Client: The target is the antibiotic biosynthesis monooxygenase from the Bacteroidota/Chlorobiota group.

Target sequence: MPKPLIRIVTMTFRPECAAAFVQLFDSVSDRIRRSPGCRHLTLLRDVDHPARFTTYSVWDSQDHLDDYRATTLFETTWKETKSMFAEPPVATSYVVERSDGAITSNQPLAGT

Starting minibinder: MTVEELLSIAEKYYKEFKEKGDGYETIKELYKFFISKGFSKDIAKLLAQGLFLERFMDDAWDYLIRRYEKLQQ

This is the structural model for those sequences.
């Protein structure tokens, strides 16, 4: 049974760029969510580091994520995003090993 | 060409880009660079996408492997 892919990207921005990054995310997030195979996209902000953000996204497969990363939408978004980094980003992909809730749906994450 | 040969090629050129700094900012520009080096369209596109990722994220190598294996199917 194919498992959906969870992609987590943590980005640390220069403090003066944090608001600009949120505006960029808002300008593109709906288009990203409409990419083939994208199930979910959430932007998280670190409570202890207000210019550090994490995207949490869920994809039907690694191929769907790879196809999205080959698009002009990704290229232009990422080029602009890079200009605002204070540190190199960290990105990792996961499949769910164990869960007692639905964290791979098209709905926002729910507290338990 | 083997996956190992592809990765060796990528390592050579990506190191060169890191050391020199460059004005190639887009995948299209990087693609033209690899075409000028004599690579086929499919390989030039793949190397350009991988270099773009390597400059901005640290998972370019796994990306290259997955895409090249798919290309060979």
């Amino acid at each position: 049974m194919p498992k959906p892919l969870i992609r987590i990207v943590t980005m640390t921005f220069r403090p003066e760029c944090a608001a600009a990054f949120v505006q960029l995310f808002d300008s593109v997030s709906d288009r990203i969510r409409r990419s083939p195979g994208c199930r979910h996209l959430t932007l998280l902000r670190d409570v202890d580091h207000p210019a550090r953000f994490t995207t949490y996204s869920v994809w039907d497969s690694q191929d769907h994520l790879d196809d999205y990363r080959a698009t002009t939408l990704f290229e232009t978004t990422w080029k602009e995003t890079k200009s605002m980094f204070a540190e190199p980003p960290v990105a990792t992909s996961y499949v769910v090993e164990r869960s007692d809730g639905a964290i791979t749906s098209n709905q926002p994450l729910a507290g338990t | 060409m083997t996956v190992e040969e592809l990765l060796s090629i990528a390592e050579k050129y990506y190191k060169e880009f890191k050391e020199k700094g460059d004005g190639y900012e887009t995948i299209k520009e990087l693609y033209k660079f690899f075409i000028s080096k004599g690579f086929s369209k499919d390989i030039a596109k793949l190397l350009a996408q991988g270099l773009f990722l390597e400059r901005f994220m640290d998972d370019a190598w796994d990306y290259l492997i997955r895409r090249y294996e798919k290309l060979q199917q």

Consultant: Every structure and change in binding discussed here is a computational prediction, unconfirmed by measurement.

Client: I need a binder at least as good as the starting one. Does the E25A mutant clear that bar?

Consultant: No, it is predicted to fall short. The binder's E25 sits in a loop against target K79, and with alanine no reliable binding arrangement emerges. A polar group may be useful beside that lysine. The starting design remains the parent sequence, our best so far.

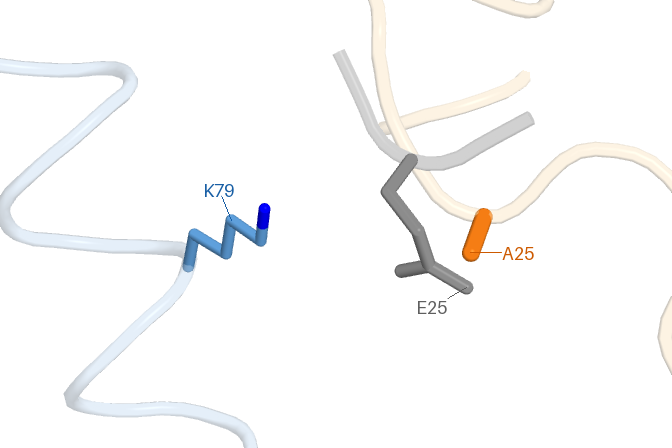
E25A near target K79, with the old side chain in gray, the new one in orange and target residues in blue. Here and below, any dashes link polar atoms that lie close in one sampled model; the text counts only contacts that most of the models share.

Client: Does swapping in I27L and L53A leave the target bound more firmly than the parent sequence does?

Consultant: No, far less firmly in the model, which cannot place the binder with confidence. The binder's I27, in helix 2, touches target E75 and hydrogen-bonds to it through the backbone, while L53, in helix 3, rests on target R69 and F74. Alanine could leave a hollow there, but either swap may be responsible.

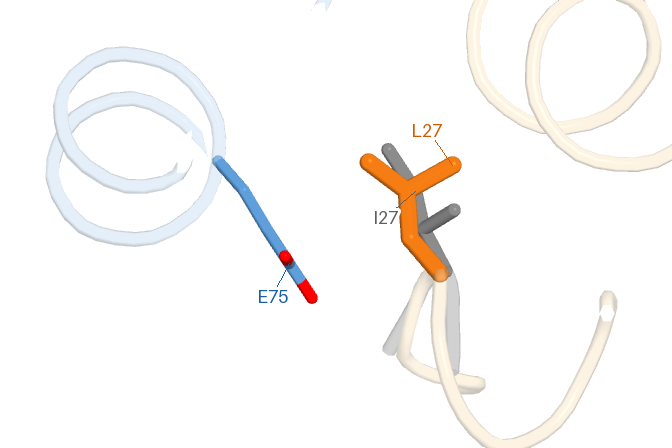
I27L beside target E75.

Client: Is the mutant with R55W and R66S a stronger binder than the parent sequence?

Consultant: No, it is predicted to be much weaker, with no dependable pose. The binder's R55 only grazes target K82. Its R66, in helix 4, lies against target Q62 and forms a salt bridge with target D66, despite the like charge of target R69 nearby. Serine cannot form that bridge, though the bulky tryptophan could also be at fault.

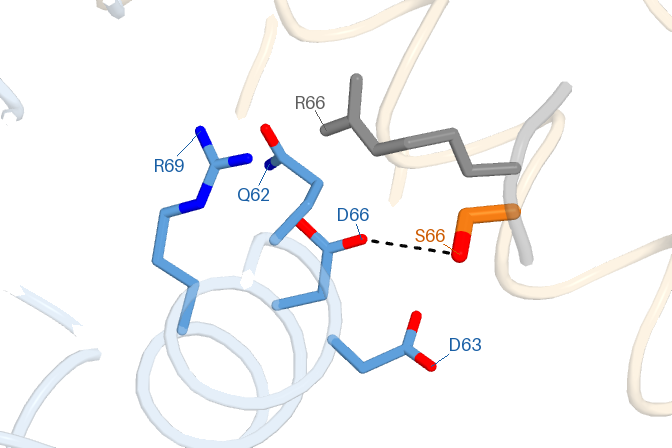
R66S with target Q62, D63, D66 and R69.

Client: Does F56I at least match the parent sequence?

Consultant: Yes, and it is predicted to surpass it. In helix 3, phenylalanine lay against target W78 and K82, while isoleucine rests on W78. The binder's F52 loses its contact with that tryptophan, but its R55 gains a backbone hydrogen bond to target K82. The smaller side chain may let the helix settle differently. F56I joins the parent sequence.

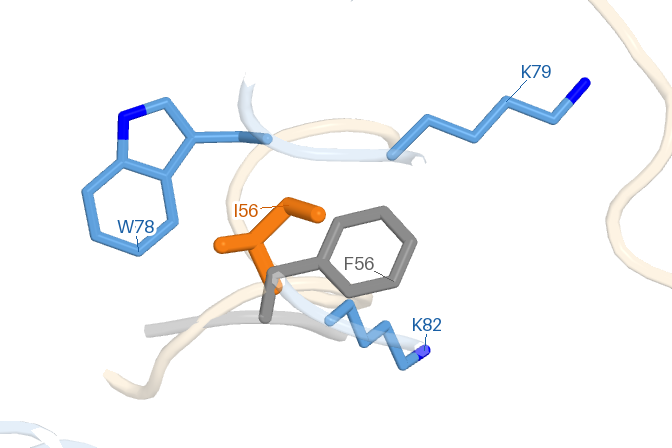
F56I with target W78, K79 and K82.

Client: Would I27Q with R66K hold the target more firmly?

Consultant: No, the expected hold is far weaker, and the pose becomes uncertain. Glutamine puts a flexible polar group where isoleucine met target E75. Lysine keeps the charge facing target D66 but lacks arginine's broad hydrogen-bonding tip. Their effects cannot be separated.

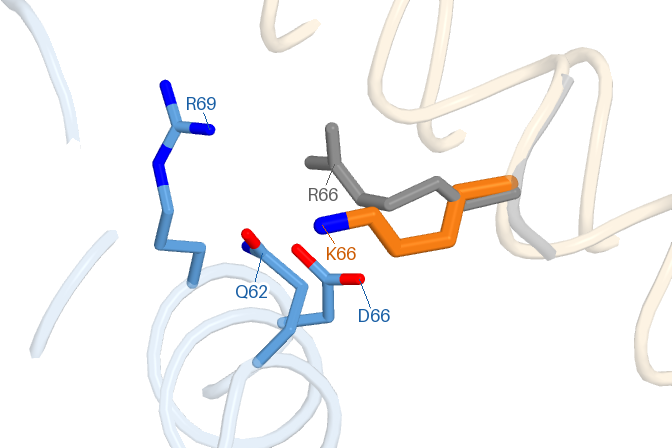
R66K near target Q62, D66 and R69, with the mutant laid onto the earlier design's pose.

Client: Is the L53W mutant stronger than the parent sequence?

Consultant: No, weaker by prediction. Leucine touched target R69 and F74, whereas tryptophan leaves R69 and lies on F74 and E75. The binder's R67 also loses a hydrogen bond to the backbone of target D66. The large ring system probably fits this spot poorly.

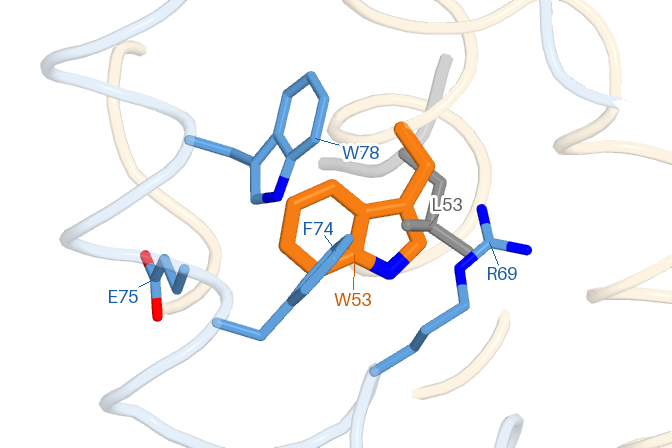
L53W among target R69, F74, E75 and W78.

Client: Is I27N with R55K at least as good as the parent sequence?

Consultant: No, it falls short in the model. Asparagine keeps the packing and backbone bond to target E75, and lysine keeps the backbone bond to target K82. With those interactions preserved, the contacts don't explain the decline.

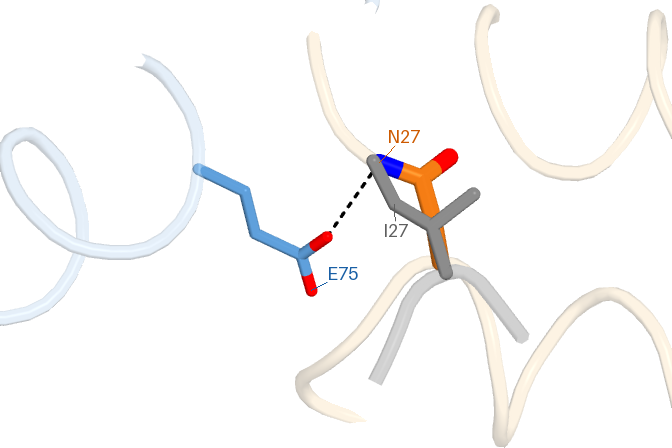
I27N beside target E75.

Client: I'm curious whether D59I and Y63K together tighten the hold.

Consultant: No, they are predicted to loosen it greatly, leaving no trustworthy pose. The binder's D59, in the loop before helix 4, forms salt bridges with target R7 and R69, which isoleucine cannot do. Lysine also replaces the ring lying on target D66. Losing the acid is a plausible cause, but it is not isolated.

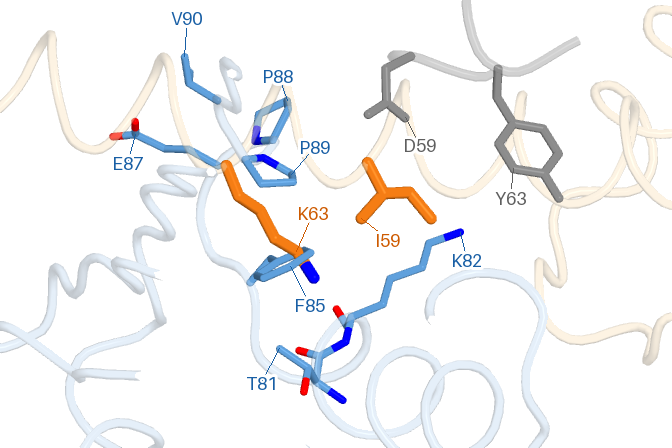
Y63K and D59I, with the mutant laid onto the earlier design's pose and target T81, K82, F85 and E87 to V90 drawn.

Client: Does combining I56F with R67K make a stronger binder?

Consultant: No, a far weaker one, as computed. The restored phenylalanine meets target K82 instead of W78. The binder's R67 had packed against and hydrogen-bonded to target D66 and formed a salt bridge with target D67, while lysine merely brushes D66. Both swaps give up contacts, so both may contribute.

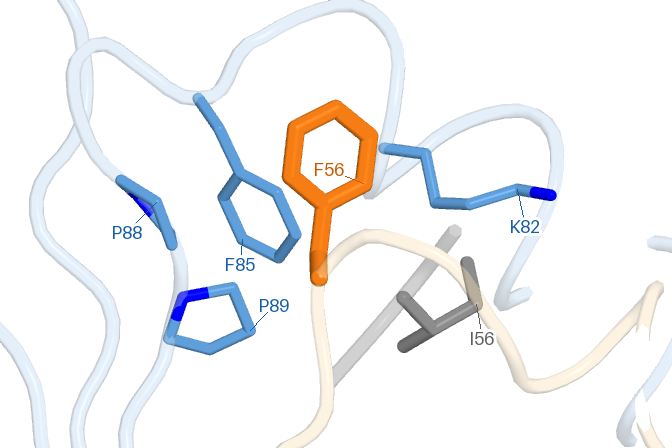
I56F with target K82, F85, P88 and P89, with the old binder laid onto the new pose.

Client: Can I27E with F52Y equal the parent sequence?

Consultant: No, it is predicted to fall far short, with no settled pose. Glutamate brings a negative charge beside target E75, which could repel it. Tyrosine adds a hydroxyl to the helix 3 ring that rested on target F74 and E75. Either could disturb this patch.

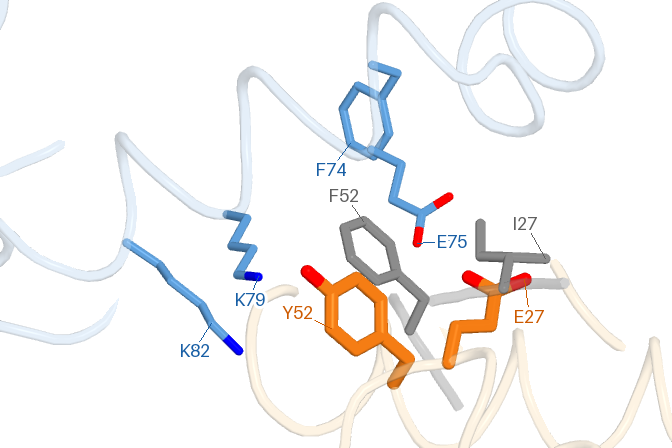
F52Y and I27E with target F74, E75, K79 and K82.

Client: Does M57L leave the target more firmly bound?

Consultant: No, much less firmly, the prediction says. Both side chains reach from the loop after helix 3 to target W78 and P89, so the contacts don't account for the drop. Leucine's branched shape may suit this space poorly, even though it is also hydrophobic.

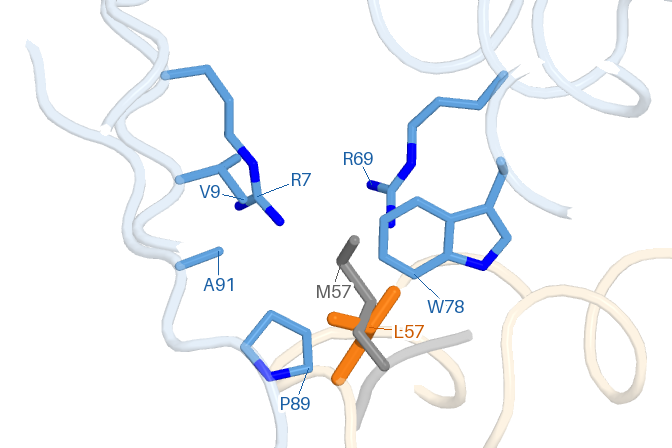
M57L among target R7, V9, R69, W78, P89 and A91.

Client: Is the mutant with F52H and R55A stronger?

Consultant: No, it is expected to be far weaker. Histidine touches target W78 instead of F74 and E75, and position 55 loses its steady contact, the backbone bond to target K82. Alanine has the same backbone, so that loss suggests the helix has shifted, through either swap.

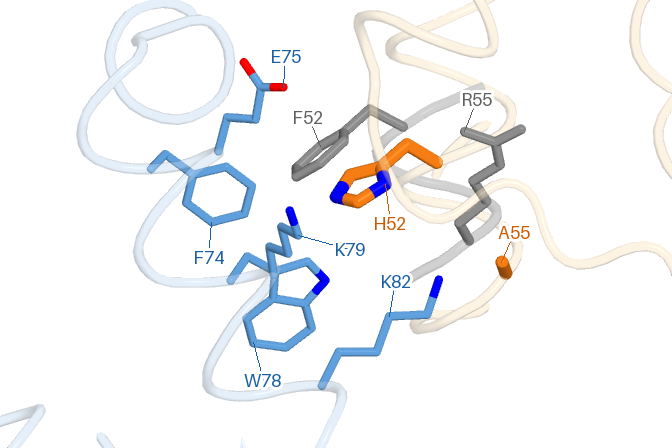
F52H and R55A with target F74, E75, W78, K79 and K82.

Client: Does M57F with Y63F clear the bar set by the parent sequence?

Consultant: Yes, and it is predicted to exceed it. F57 keeps methionine's contacts with target W78 and P89 and adds F74 and A91, so a flat ring seems to fill this hydrophobic hollow well. F63 lies on target D66 as tyrosine did, while the binder's R67 loses its bond to that residue's backbone. The gain belongs to the pair, and both swaps enter the parent sequence.

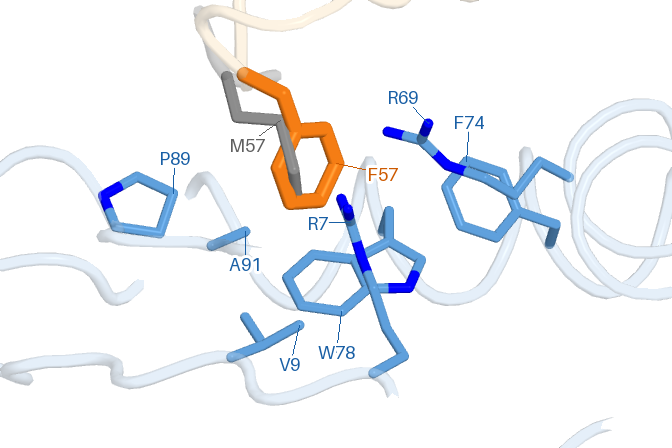
M57F among target R7, V9, R69, F74, W78, P89 and A91.

Client: Would E25S give a firmer hold than this parent sequence?

Consultant: No, about as firm in the model. Glutamate by now only skims target K79, and serine hydrogen-bonds to it. Given the earlier alanine result, a polar group may be enough here without a charge. The parent sequence keeps E25.

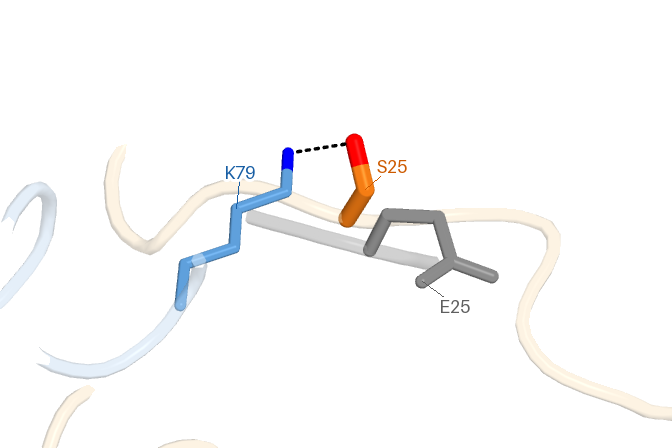
E25S beside target K79.

Client: Do F52H and I56Q together strengthen binding?

Consultant: No, predicted binding is much weaker. Histidine keeps phenylalanine's contact with target E75 but loses K79. Isoleucine lay on target W78 and K82, whereas glutamine only grazes K82, F85 and P89. The binder's Q49 gains contact with target A70, but its R55 loses the bond to target K82. More polar side chains probably cover this surface less well.

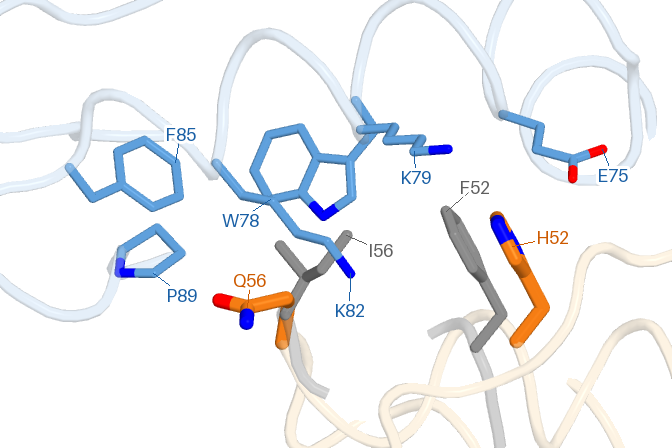
I56Q and F52H with target E75, W78, K79, K82, F85 and P89.

Client: Is E25D with L53I at least the parent sequence's equal?

Consultant: Yes, and the model puts it ahead. Aspartate skims target K79 as glutamate did, and isoleucine rests on target R69 and F74 as leucine did. The contacts reveal neither why it improves nor which swap matters. Both are carried into the parent sequence.

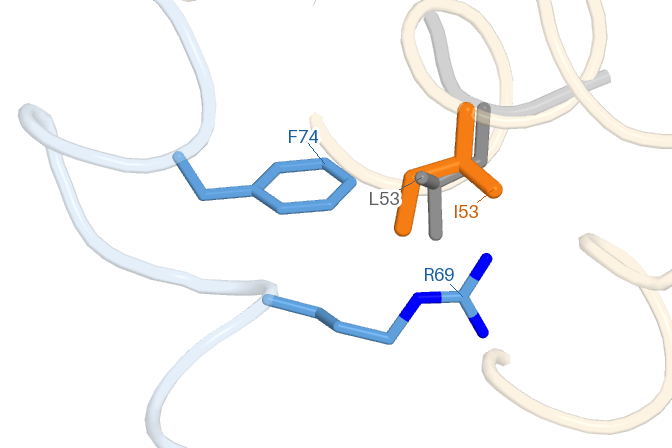
L53I with target R69 and F74.

Client: Does G21E with E54Q bind the target more firmly?

Consultant: No, about as firmly, by prediction. Neither position, one in a loop and one in helix 3, touches the target steadily before or after. The binder's I56 picks up target F85 without clear benefit, and the parent sequence stays as it is.

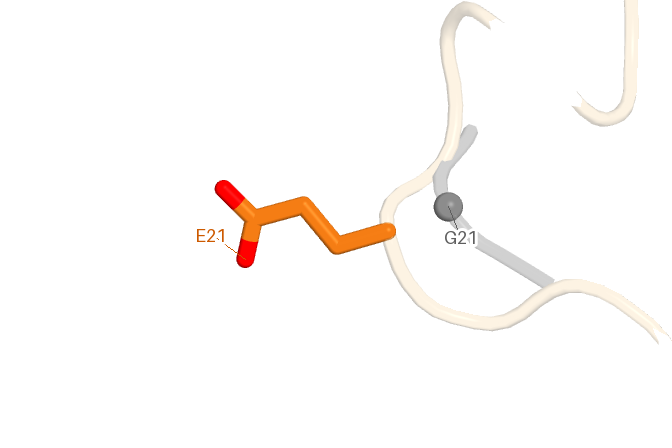
G21E, with no target residue close enough to be drawn.

Client: Is G21E paired with I27V stronger than the parent sequence?

Consultant: No, the two designs are predicted to be roughly equivalent. E21 stays clear of the target, and valine, branched like isoleucine, keeps the packing and backbone bond to target E75. The binder's Q49 gains target A70, while its K70 loses a salt bridge to target D67. Neither swap is kept.

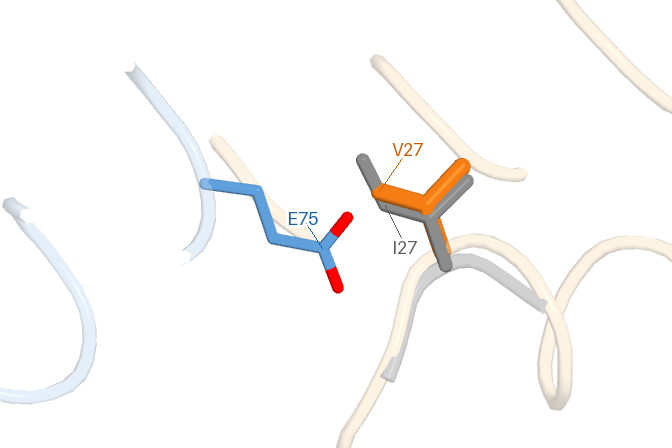
I27V beside target E75.

Client: Does the mutant with F57G and D59N measure up to the parent sequence?

Consultant: No, it falls far short in the prediction, and no convincing pose is found. Glycine removes the ring from target F74, W78, P89 and A91, and asparagine removes the charge that paired with target R7 and R69. Either loss could be enough.

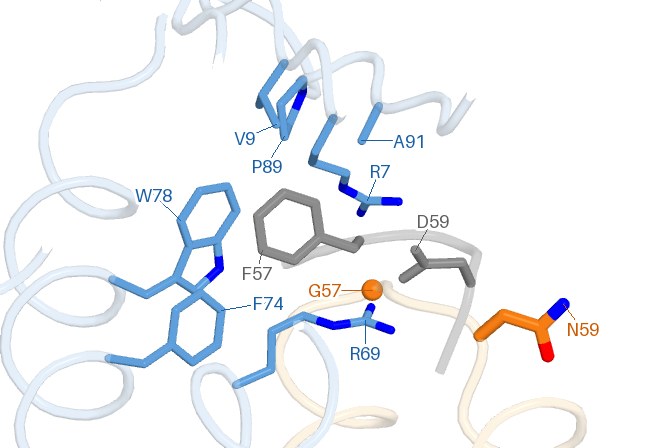
F57G and D59N with target R7, V9, R69, F74, W78, P89 and A91.

Client: Which design is best overall?

Consultant: The one carrying E25D, L53I, F56I, M57F and Y63F. It is predicted to bind far better than the starting design, with a confidently modelled interface.

Final sequence: MTVEELLSIAEKYYKEFKEKGDGYDTIKELYKFFISKGFSKDIAKLLAQGLFIERIFDDAWDFLIRRYEKLQQ

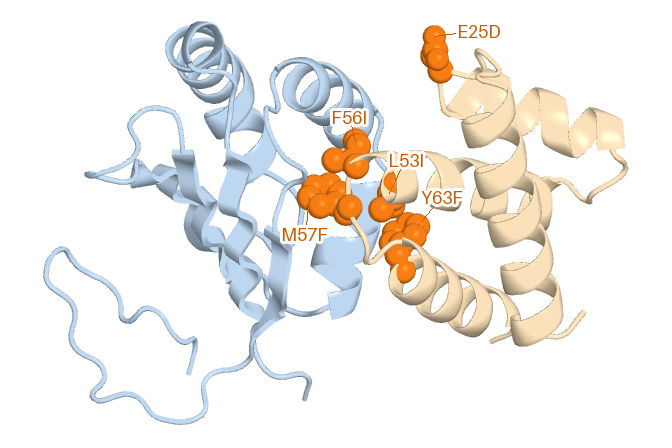
The final complex, with the target in pale blue, the binder in pale orange and side chains that differ from the start as orange spheres.

Client: What does this target want from a binder?

Consultant: The predictions favor a hydrophobic center covering target F74, W78, P89 and A91, supplied by phenylalanine at binder positions 52 and 57 and isoleucine at 53 and 56. Shape appears to matter as much as hydrophobicity, since tryptophan at 53 and leucine at 57 each do worse on their own.

Around that center, they favor keeping the binder's D59 facing target R7 and R69, and its R66 and R67 facing target D66 and D67, with a ring at binder position 63. Isoleucine or valine at 27 suits target E75, and a polar residue at 25 suits target K79. The binder's R55 adds a backbone bond to target K82.

They argue against more polar residues at binder positions 52 and 56, longer polar ones at 27, removing the charge at 59, or trading the helix 4 arginines for lysine. Those warnings come from paired swaps, so they are less certain for any one position.